# Designing a minibinder for a RelE/ParE family toxin

The target was a type II toxin-antitoxin system RelE/ParE family toxin from Chloroflexota.

Target sequence: MKWNLPPSQQRIGANISMTSKFVFTTQFERGIKQLKKHYRNIASDIELALESLESNPELGAIIPDDYQVRKLRVASRDMKRGKSGGFRLLYKLEITNEDIVLIYLLFVYAKSDQEDISIHQLKDFIDDLESDSDEA

Starting binder: MKKEKKKLEKLAKENKDVPLAYLFFKIFFKGEEKGEKKKVKFIGKAQKDFEKEYKKFMKKIKKKIK

Modelled complex:
């Protein structure tokens, strides 16, 4: 059965060309798969976070390095009582010359599992992103 | 038509155990409702995994709508 990914919809006669497009990376998928094993509501929690990013792509704080990766805190429905700090969603912004904001979803992890992302890990995420992009 | 879309959203929420397919459905479907050009792209291995999971996800939802 063919996937019917809808073509891009054209806006008609309006100055509303700013559009957000989420790019799901391999490492982000792996993070979700791992977290789903323990946090069954992860998809709903991430959905709310993505809605926030759509409204305000600069919501996450920039990690102080040269990779321009942002970190967004994501509340966890499954961790509500635990006060475990929820999830951290790593992403990067790219504004294209056609007024589209690309939001590259790089990774997601539970704060309780991991204190901080190392510079080495950030470099690996960016290198993987560049490798994946060559196929597009 | 709006009632059918709300039913689809409810069914998608009940099947959120397929997280990539659910996220794609929510983003894409919500963009269509608002007439906005919202796109979801998967790259690398995620693209292949998404296609497999989304097909199964949509099949489950479509069965429940009949």
């Amino acid at each position: 059965m063919k996937w019917n990914l809808p073509p891009s919809q054209q806006r008609i006669g309006a100055n509303i060309s700013m559009t957000s497009k989420f790019v799901f990376t391999t490492q982000f998928e792996r993070g979700i798969k791992q977290l789903k094993k323990h946090y069954r509501n992860i998809a709903s929690d991430i959905e709310l976070a993505l809605e926030s990013l759509e409204s305000n792509p600069e919501l996450g704080a920039i990690i102080p390095d040269d990779y321009q990766v942002r970190k967004l805190r994501v509340a966890s429905r499954d961790m509500k009582r635990g006060k475990s700090g929820g999830f951290r969603l790593l992403y990067k912004l790219e504004i294209t010359n056609e007024d589209i904001v690309l939001i590259y979803l790089l990774f997601v992890y539970a704060k309780s599992d991991q204190e901080d992302i190392s510079i080495h890990q950030l470099k690996d995420f960016i290198d993987d992103l560049e490798s994946d992009s060559d196929e597009a | 038509m709006k009632k059918e879309k709300k039913k689809l959203e409810k069914l998608a929420k009940e099947n959120k155990d397929v997280p990539l397919a659910y996220l794609f459905f929510k983003i894409f479907f919500k963009g269509e409702e608002k007439g906005e050009k919202k796109k979801v792209k998967f790259i690398g291995k995620a693209q292949k995994d998404f296609e497999k999971e989304y097909k199964k996800f949509m099949k489950k939802i479509k069965k429940k709508i009949k």

Every structure and binding effect here was computed, and none was measured.

## 1. I43Y+E51V

We began with the starting binder as the baseline, meaning the best design so far. Its I43, on the strand, lay against target V23, T25 and D132 and made a backbone hydrogen bond to target F24. Binder E51 had no regular contact.

For I43Y+E51V, predicted binding was far lower, and we kept the baseline. No reliable complex emerged. Tyrosine may have been too bulky for isoleucine's place, though E51V could also have contributed.

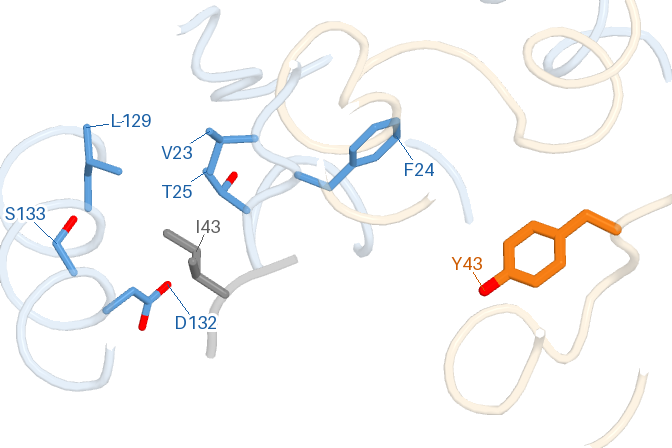
I43Y overlaid on the earlier pose near target V23, T25 and D132, with the old side chain gray, the new one orange and target residues blue. In every panel, a dashed line is a polar contact in that particular model; the text counts only contacts that most of the models share.

## 2. I43T+E51R

The next candidate changed the same binder residues: I43, resting on target V23, T25 and D132, and E51, with no steady partner.

This pair sent predicted binding far below the baseline, again without a dependable pose. Threonine keeps isoleucine's branching but is smaller and polar. Both results would fit a need for a medium-sized hydrophobic residue, but position 51 changed each time too.

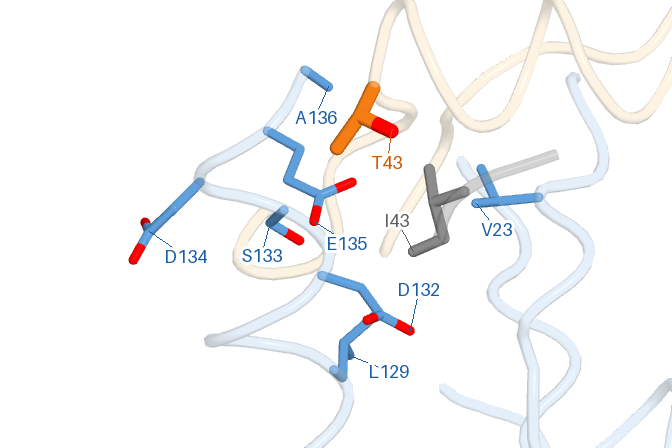
I43T overlaid on the earlier pose near target V23, L129 and D132.

## 3. L23V+E32D

On the binder's second helix, L23 nestled against target F24, I46 and E47, while E32 made no lasting contact.

After L23V+E32D, the expected affinity was much lower, and the binder could not be placed with confidence. Valine is shorter and less comfortable in a helix, so it may have left this largely hydrophobic patch underfilled.

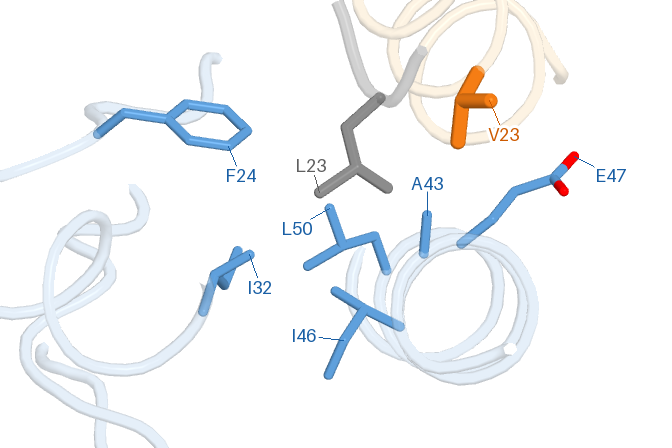
L23V overlaid on the earlier pose near target F24, I46 and E47.

## 4. F24M+A46Q

The binder's own F24 had no consistent target contact. Its A46, on the third helix, just grazed target F24, T25, T26 and E29.

The predicted effect on binding was a large reduction, with no trustworthy pose. Glutamine may have needed more room than alanine's place offered, or losing the aromatic ring may have unsettled the binder's fold.

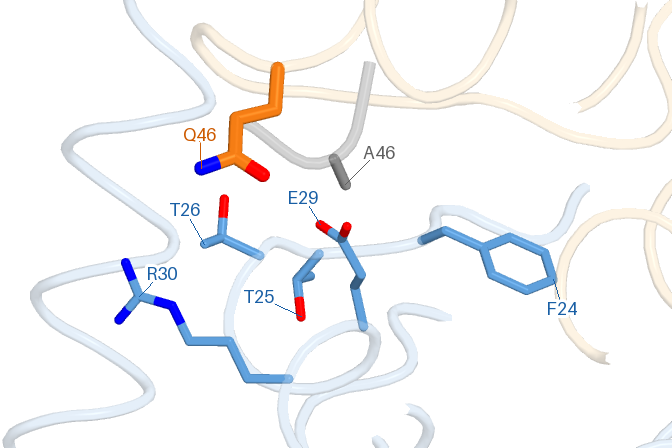
A46Q overlaid on the earlier pose near target F24, T25, T26 and E29.

## 5. E51D+K55R

These mutations preserved charge at two positions on the binder's third helix, neither regularly touching the target.

When we examined predicted binding, the result was a heavy loss relative to the baseline, with no settled pose. The contacts did not explain it. Aspartate favors helices less than glutamate does, but that was only a possible cause.

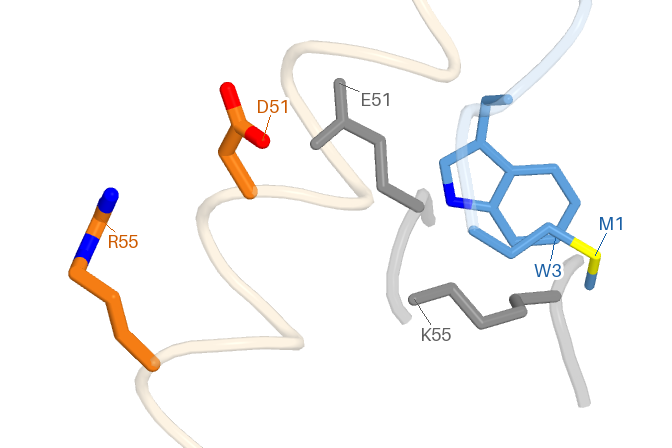
E51D+K55R overlaid on the earlier pose, with target M1 and W3.

## 6. Y22L+F24I

Binder Y22 rested on target A43 and E47 and hydrogen-bonded to E47. Binder F24 had no steady partner on the target.

For Y22L+F24I, modelled binding was far lower, and the pose was uncertain. Leucine cannot supply tyrosine's hydrogen bond, which may have mattered. This was also the second large loss involving binder F24, hinting at a structural role.

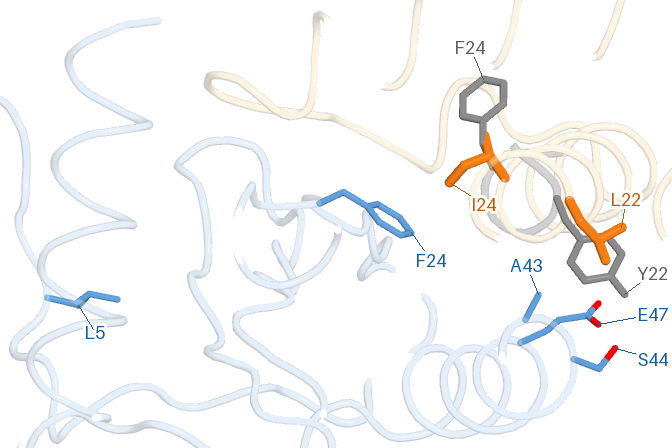
Y22L+F24I, with target F24, A43, S44 and E47.

## 7. K26R+F28V

On the binder's second helix, K26 lay against target E47 and formed a salt bridge with it. F28 made no regular target contact.

K26R+F28V moved predicted binding up, and this candidate became the baseline. R26 kept the salt bridge, and V28 still had no steady partner. Elsewhere, binder K30 gained a bridge to target E47, and binder K16 a hydrogen bond to target N41. Arginine's broad charged group may suit that glutamate, though we could not separate the two mutations.

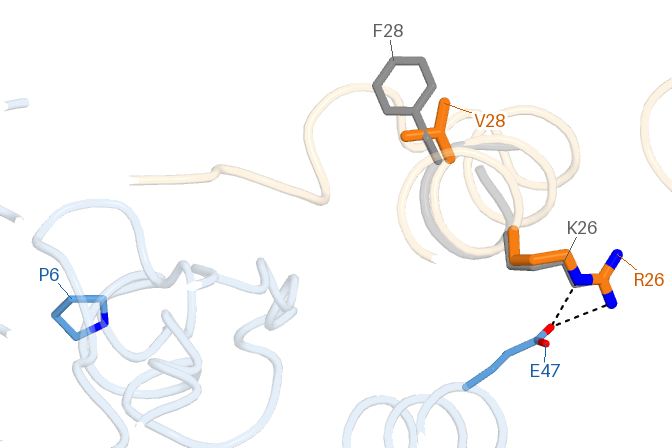
K26R+F28V, with target P6 and E47.

## 8. A46L+D49E

In the new baseline, binder A46 touched target T25. Binder D49 formed a salt bridge with target K33 but also pressed against the like-charged target E29.

After A46L+D49E, the computed affinity was much lower, with no credible pose. Leucine, like glutamine earlier, may have crowded position 46. Glutamate also kept a negative charge at a position beside target E29.

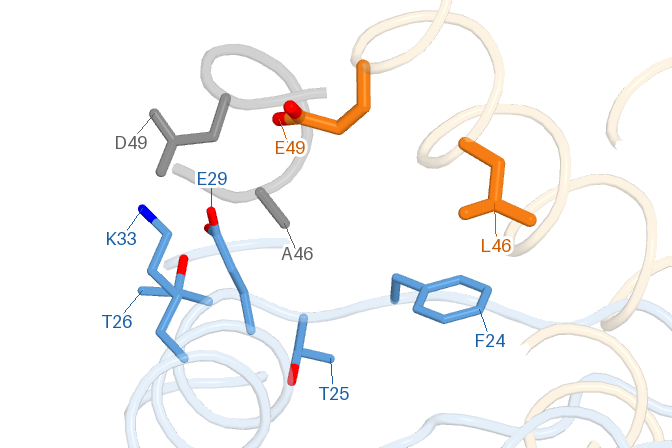
A46L+D49E overlaid on the earlier pose near target T25, E29 and K33.

## 9. D17E+K39Y

Both original binder residues made backbone hydrogen bonds: D17, in a loop, to target K36, and K39, on the strand, to target F22.

Judged against the baseline, the predicted effect was a large reduction, and no convincing complex formed. Backbone bonds can in principle survive such substitutions, so the contacts left the cause unclear.

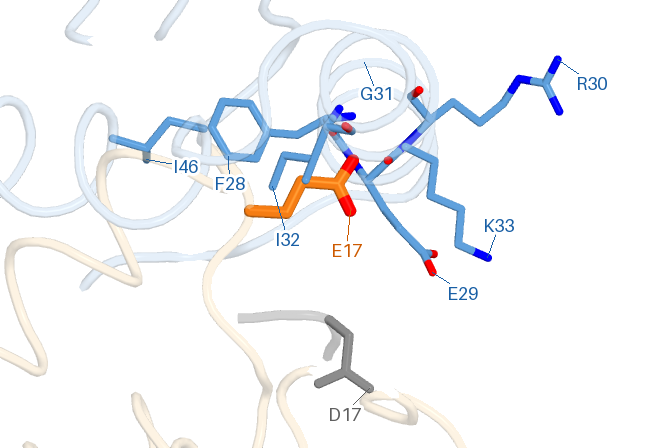
D17E overlaid on the earlier pose near target E29, I32 and K33.

## 10. K38V+K39E

On the binder's strand, K38 only brushed target K21, while K39 paired its backbone with target F22.

The result was a predicted gain in binding, and both mutations were carried forward. V38 now packed against target F22 and E54. E39 lay against target T19 and K21, and its backbone bonded to both S20 and F22, extending the strand pairing.

Valine favors strands, and removing two lysines near target K21 plausibly eased repulsion. There were costs: binder K41 now sat close to that same lysine, and binder K16 and Y22 lost their contacts with target N41 and S44, respectively.

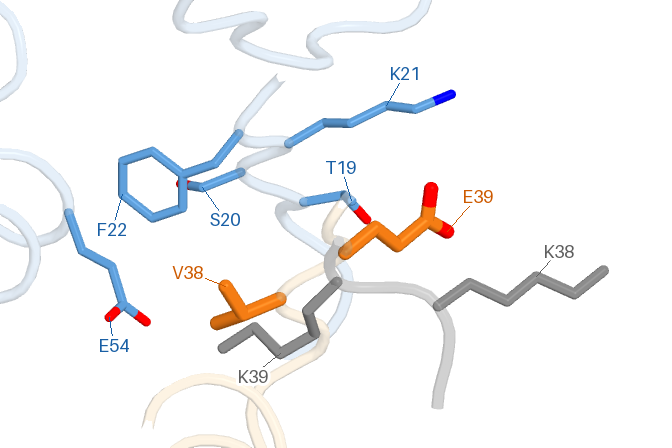
K38V+K39E, with target T19, S20, K21, F22 and E54.

## 11. L20Y+K41L

Binder L20 touched target E29. Binder K41 lay against the like-charged target K21, with its backbone bonded to target F22 and F24.

For L20Y+K41L, predicted binding was far lower, and the model found no reliable pose. Leucine removed the offending charge, so perhaps tyrosine was too large at position 20, or position 41 needed a polar side chain.

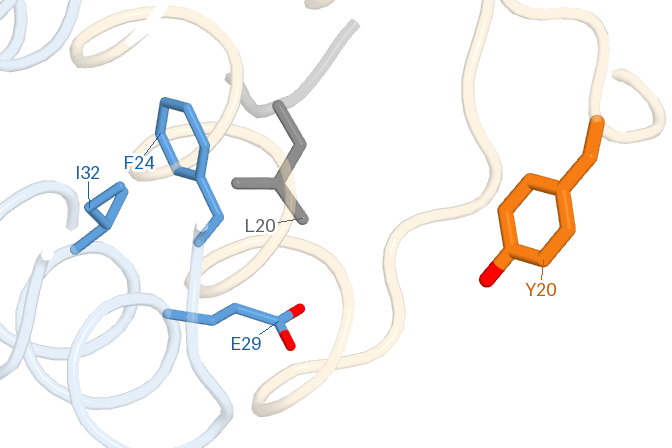
L20Y overlaid on the earlier pose near target F24, E29 and I32.

## 12. L23V+F42W

Both binder residues leaned on target F24: F42 from the strand, and L23 from the second helix, where it also reached target I46 and E47.

This pair took expected binding far below the baseline, leaving the pose unresolved. L23V had now featured in two large losses, strengthening the case for leucine, although tryptophan may also have crowded the site.

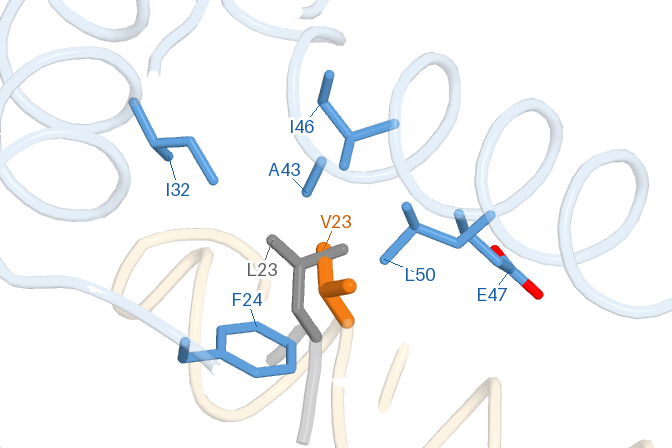
L23V, with target F24, I32, I46 and E47.

## 13. K41E+D49S

Each original residue faced a like charge: binder K41 beside target K21, and binder D49 beside target E29. D49 also had its salt bridge to target K33.

After K41E+D49S, the predicted affinity was higher, giving us a new baseline. E41 formed a salt bridge with target K21 and kept its backbone bonds. S49 gave up the K33 bridge but hydrogen-bonded to target E29. Binder P19, L20 and Y22 also picked up packing against target K36, F24 and S44, respectively.

Turning two repulsions into attractions was the likely reason, though neither mutation was tested alone.

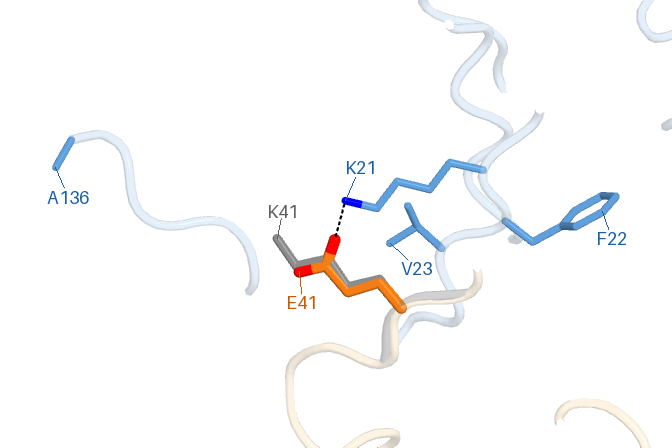
K41E, with target K21, F22 and V23.

## 14. R26K+F42V

Binder R26 formed a salt bridge with target E47, and binder F42 packed against target F24.

The computed effect on binding was a reduction, so the baseline stood. K26 and V42 kept the same partners, but binder A46 lost its packing against target F24 and T25. The smaller valine may have loosened that corner. The result also fit a preference for arginine at 26, without isolating it.

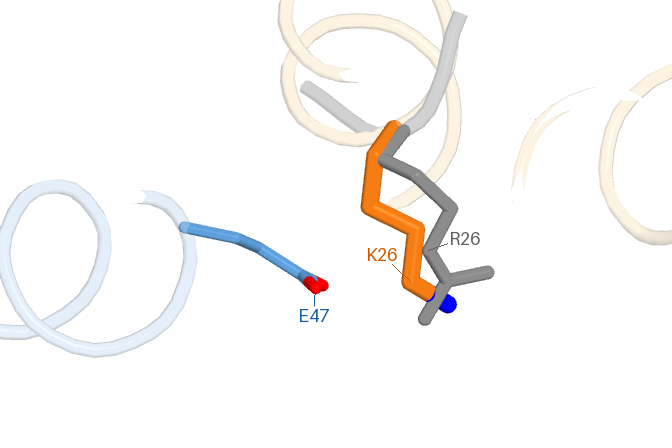
R26K, with target E47.

## 15. Y22K+K34R

Binder Y22 touched target A43 and S44 and hydrogen-bonded to target E47. Binder K34 formed a salt bridge with target E51.

Here the result was a loss in predicted binding relative to the baseline. R34 bridged to both target E51 and E54, but K22 retained only the contact with target A43. The extra bridge apparently could not make up for tyrosine's packing and hydrogen bond.

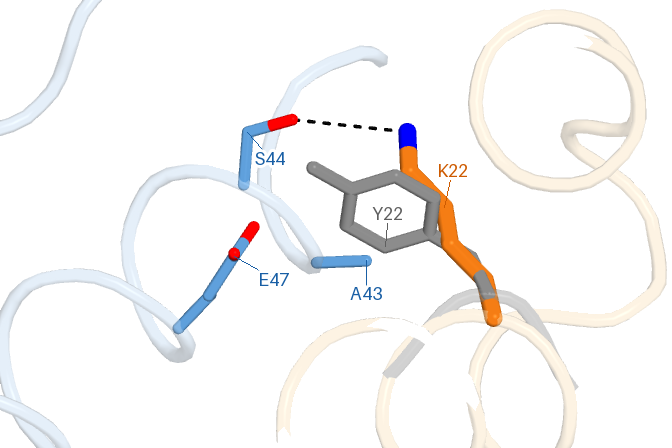
Y22K, with target A43, S44 and E47.

## 16. L20F+K45H

Binder L20 packed against target F24. Binder K45 rested on target T26 and bonded to it through the backbone.

For L20F+K45H, predicted binding was far lower, with no dependable pose. Both aromatic replacements at position 20 had now accompanied large losses, suggesting limited room, though histidine may have contributed here.

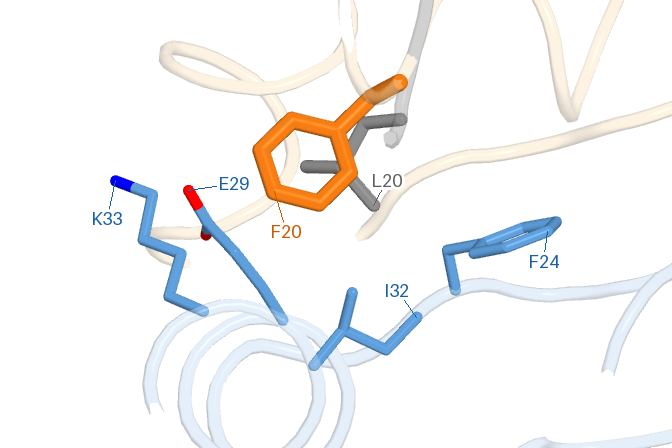
L20F overlaid on the earlier pose near target F24, E29 and I32.

## What this target wants from a binder

The best design was candidate 13, carrying K26R+F28V+K38V+K39E+K41E+D49S. Its predicted binding was far better than the starting binder's, and its interface was modelled with confidence.

Final binder: MKKEKKKLEKLAKENKDVPLAYLFFRIVFKGEEKGEKVEVEFIGKAQKSFEKEYKKFMKKIKKKIK

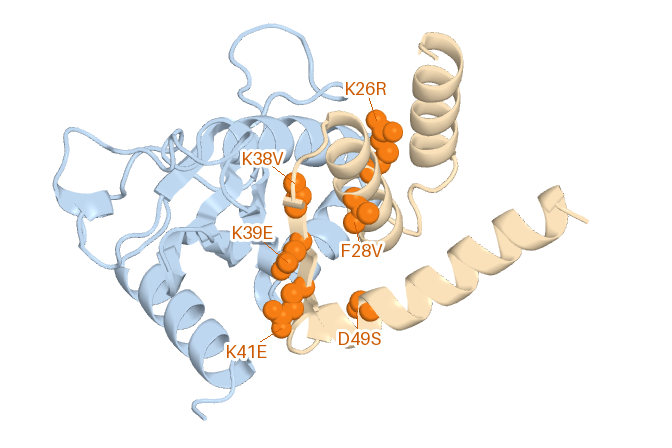
The whole final complex, with the target pale blue, the binder pale orange and side chains that differ from the start as orange spheres.

The predictions favored a binder strand, residues 37 to 43, paired with target S20, F22 and F24. Along it, they favored valine at 38 against target F22, glutamates at 39 and 41 beside target K21, and isoleucine at 43 over target V23 and T25.

Target F24 was the hydrophobic center, surrounded by binder L20, L23, V40, F42 and A46. The preference appeared to be for leucines at 20 and 23, phenylalanine at 42 and a small residue at 46.

Along the target's acidic helix, the favored design placed binder R26, K30 and K34 against E47 and E51, with binder Y22 adding packing and a hydrogen bond to E47. Beside target E29, it used a small, neutral hydrogen-bonding residue, binder S49.

The predictions argued against like charges facing target K21 or E29, aromatics at binder position 20, added bulk at 46, and replacing binder Y22, L23, F42 or I43. Changes to binder F24 and E51 also accompanied large losses, although neither had a steady target contact. Because every candidate carried two mutations, these preferences for individual positions remained inferences.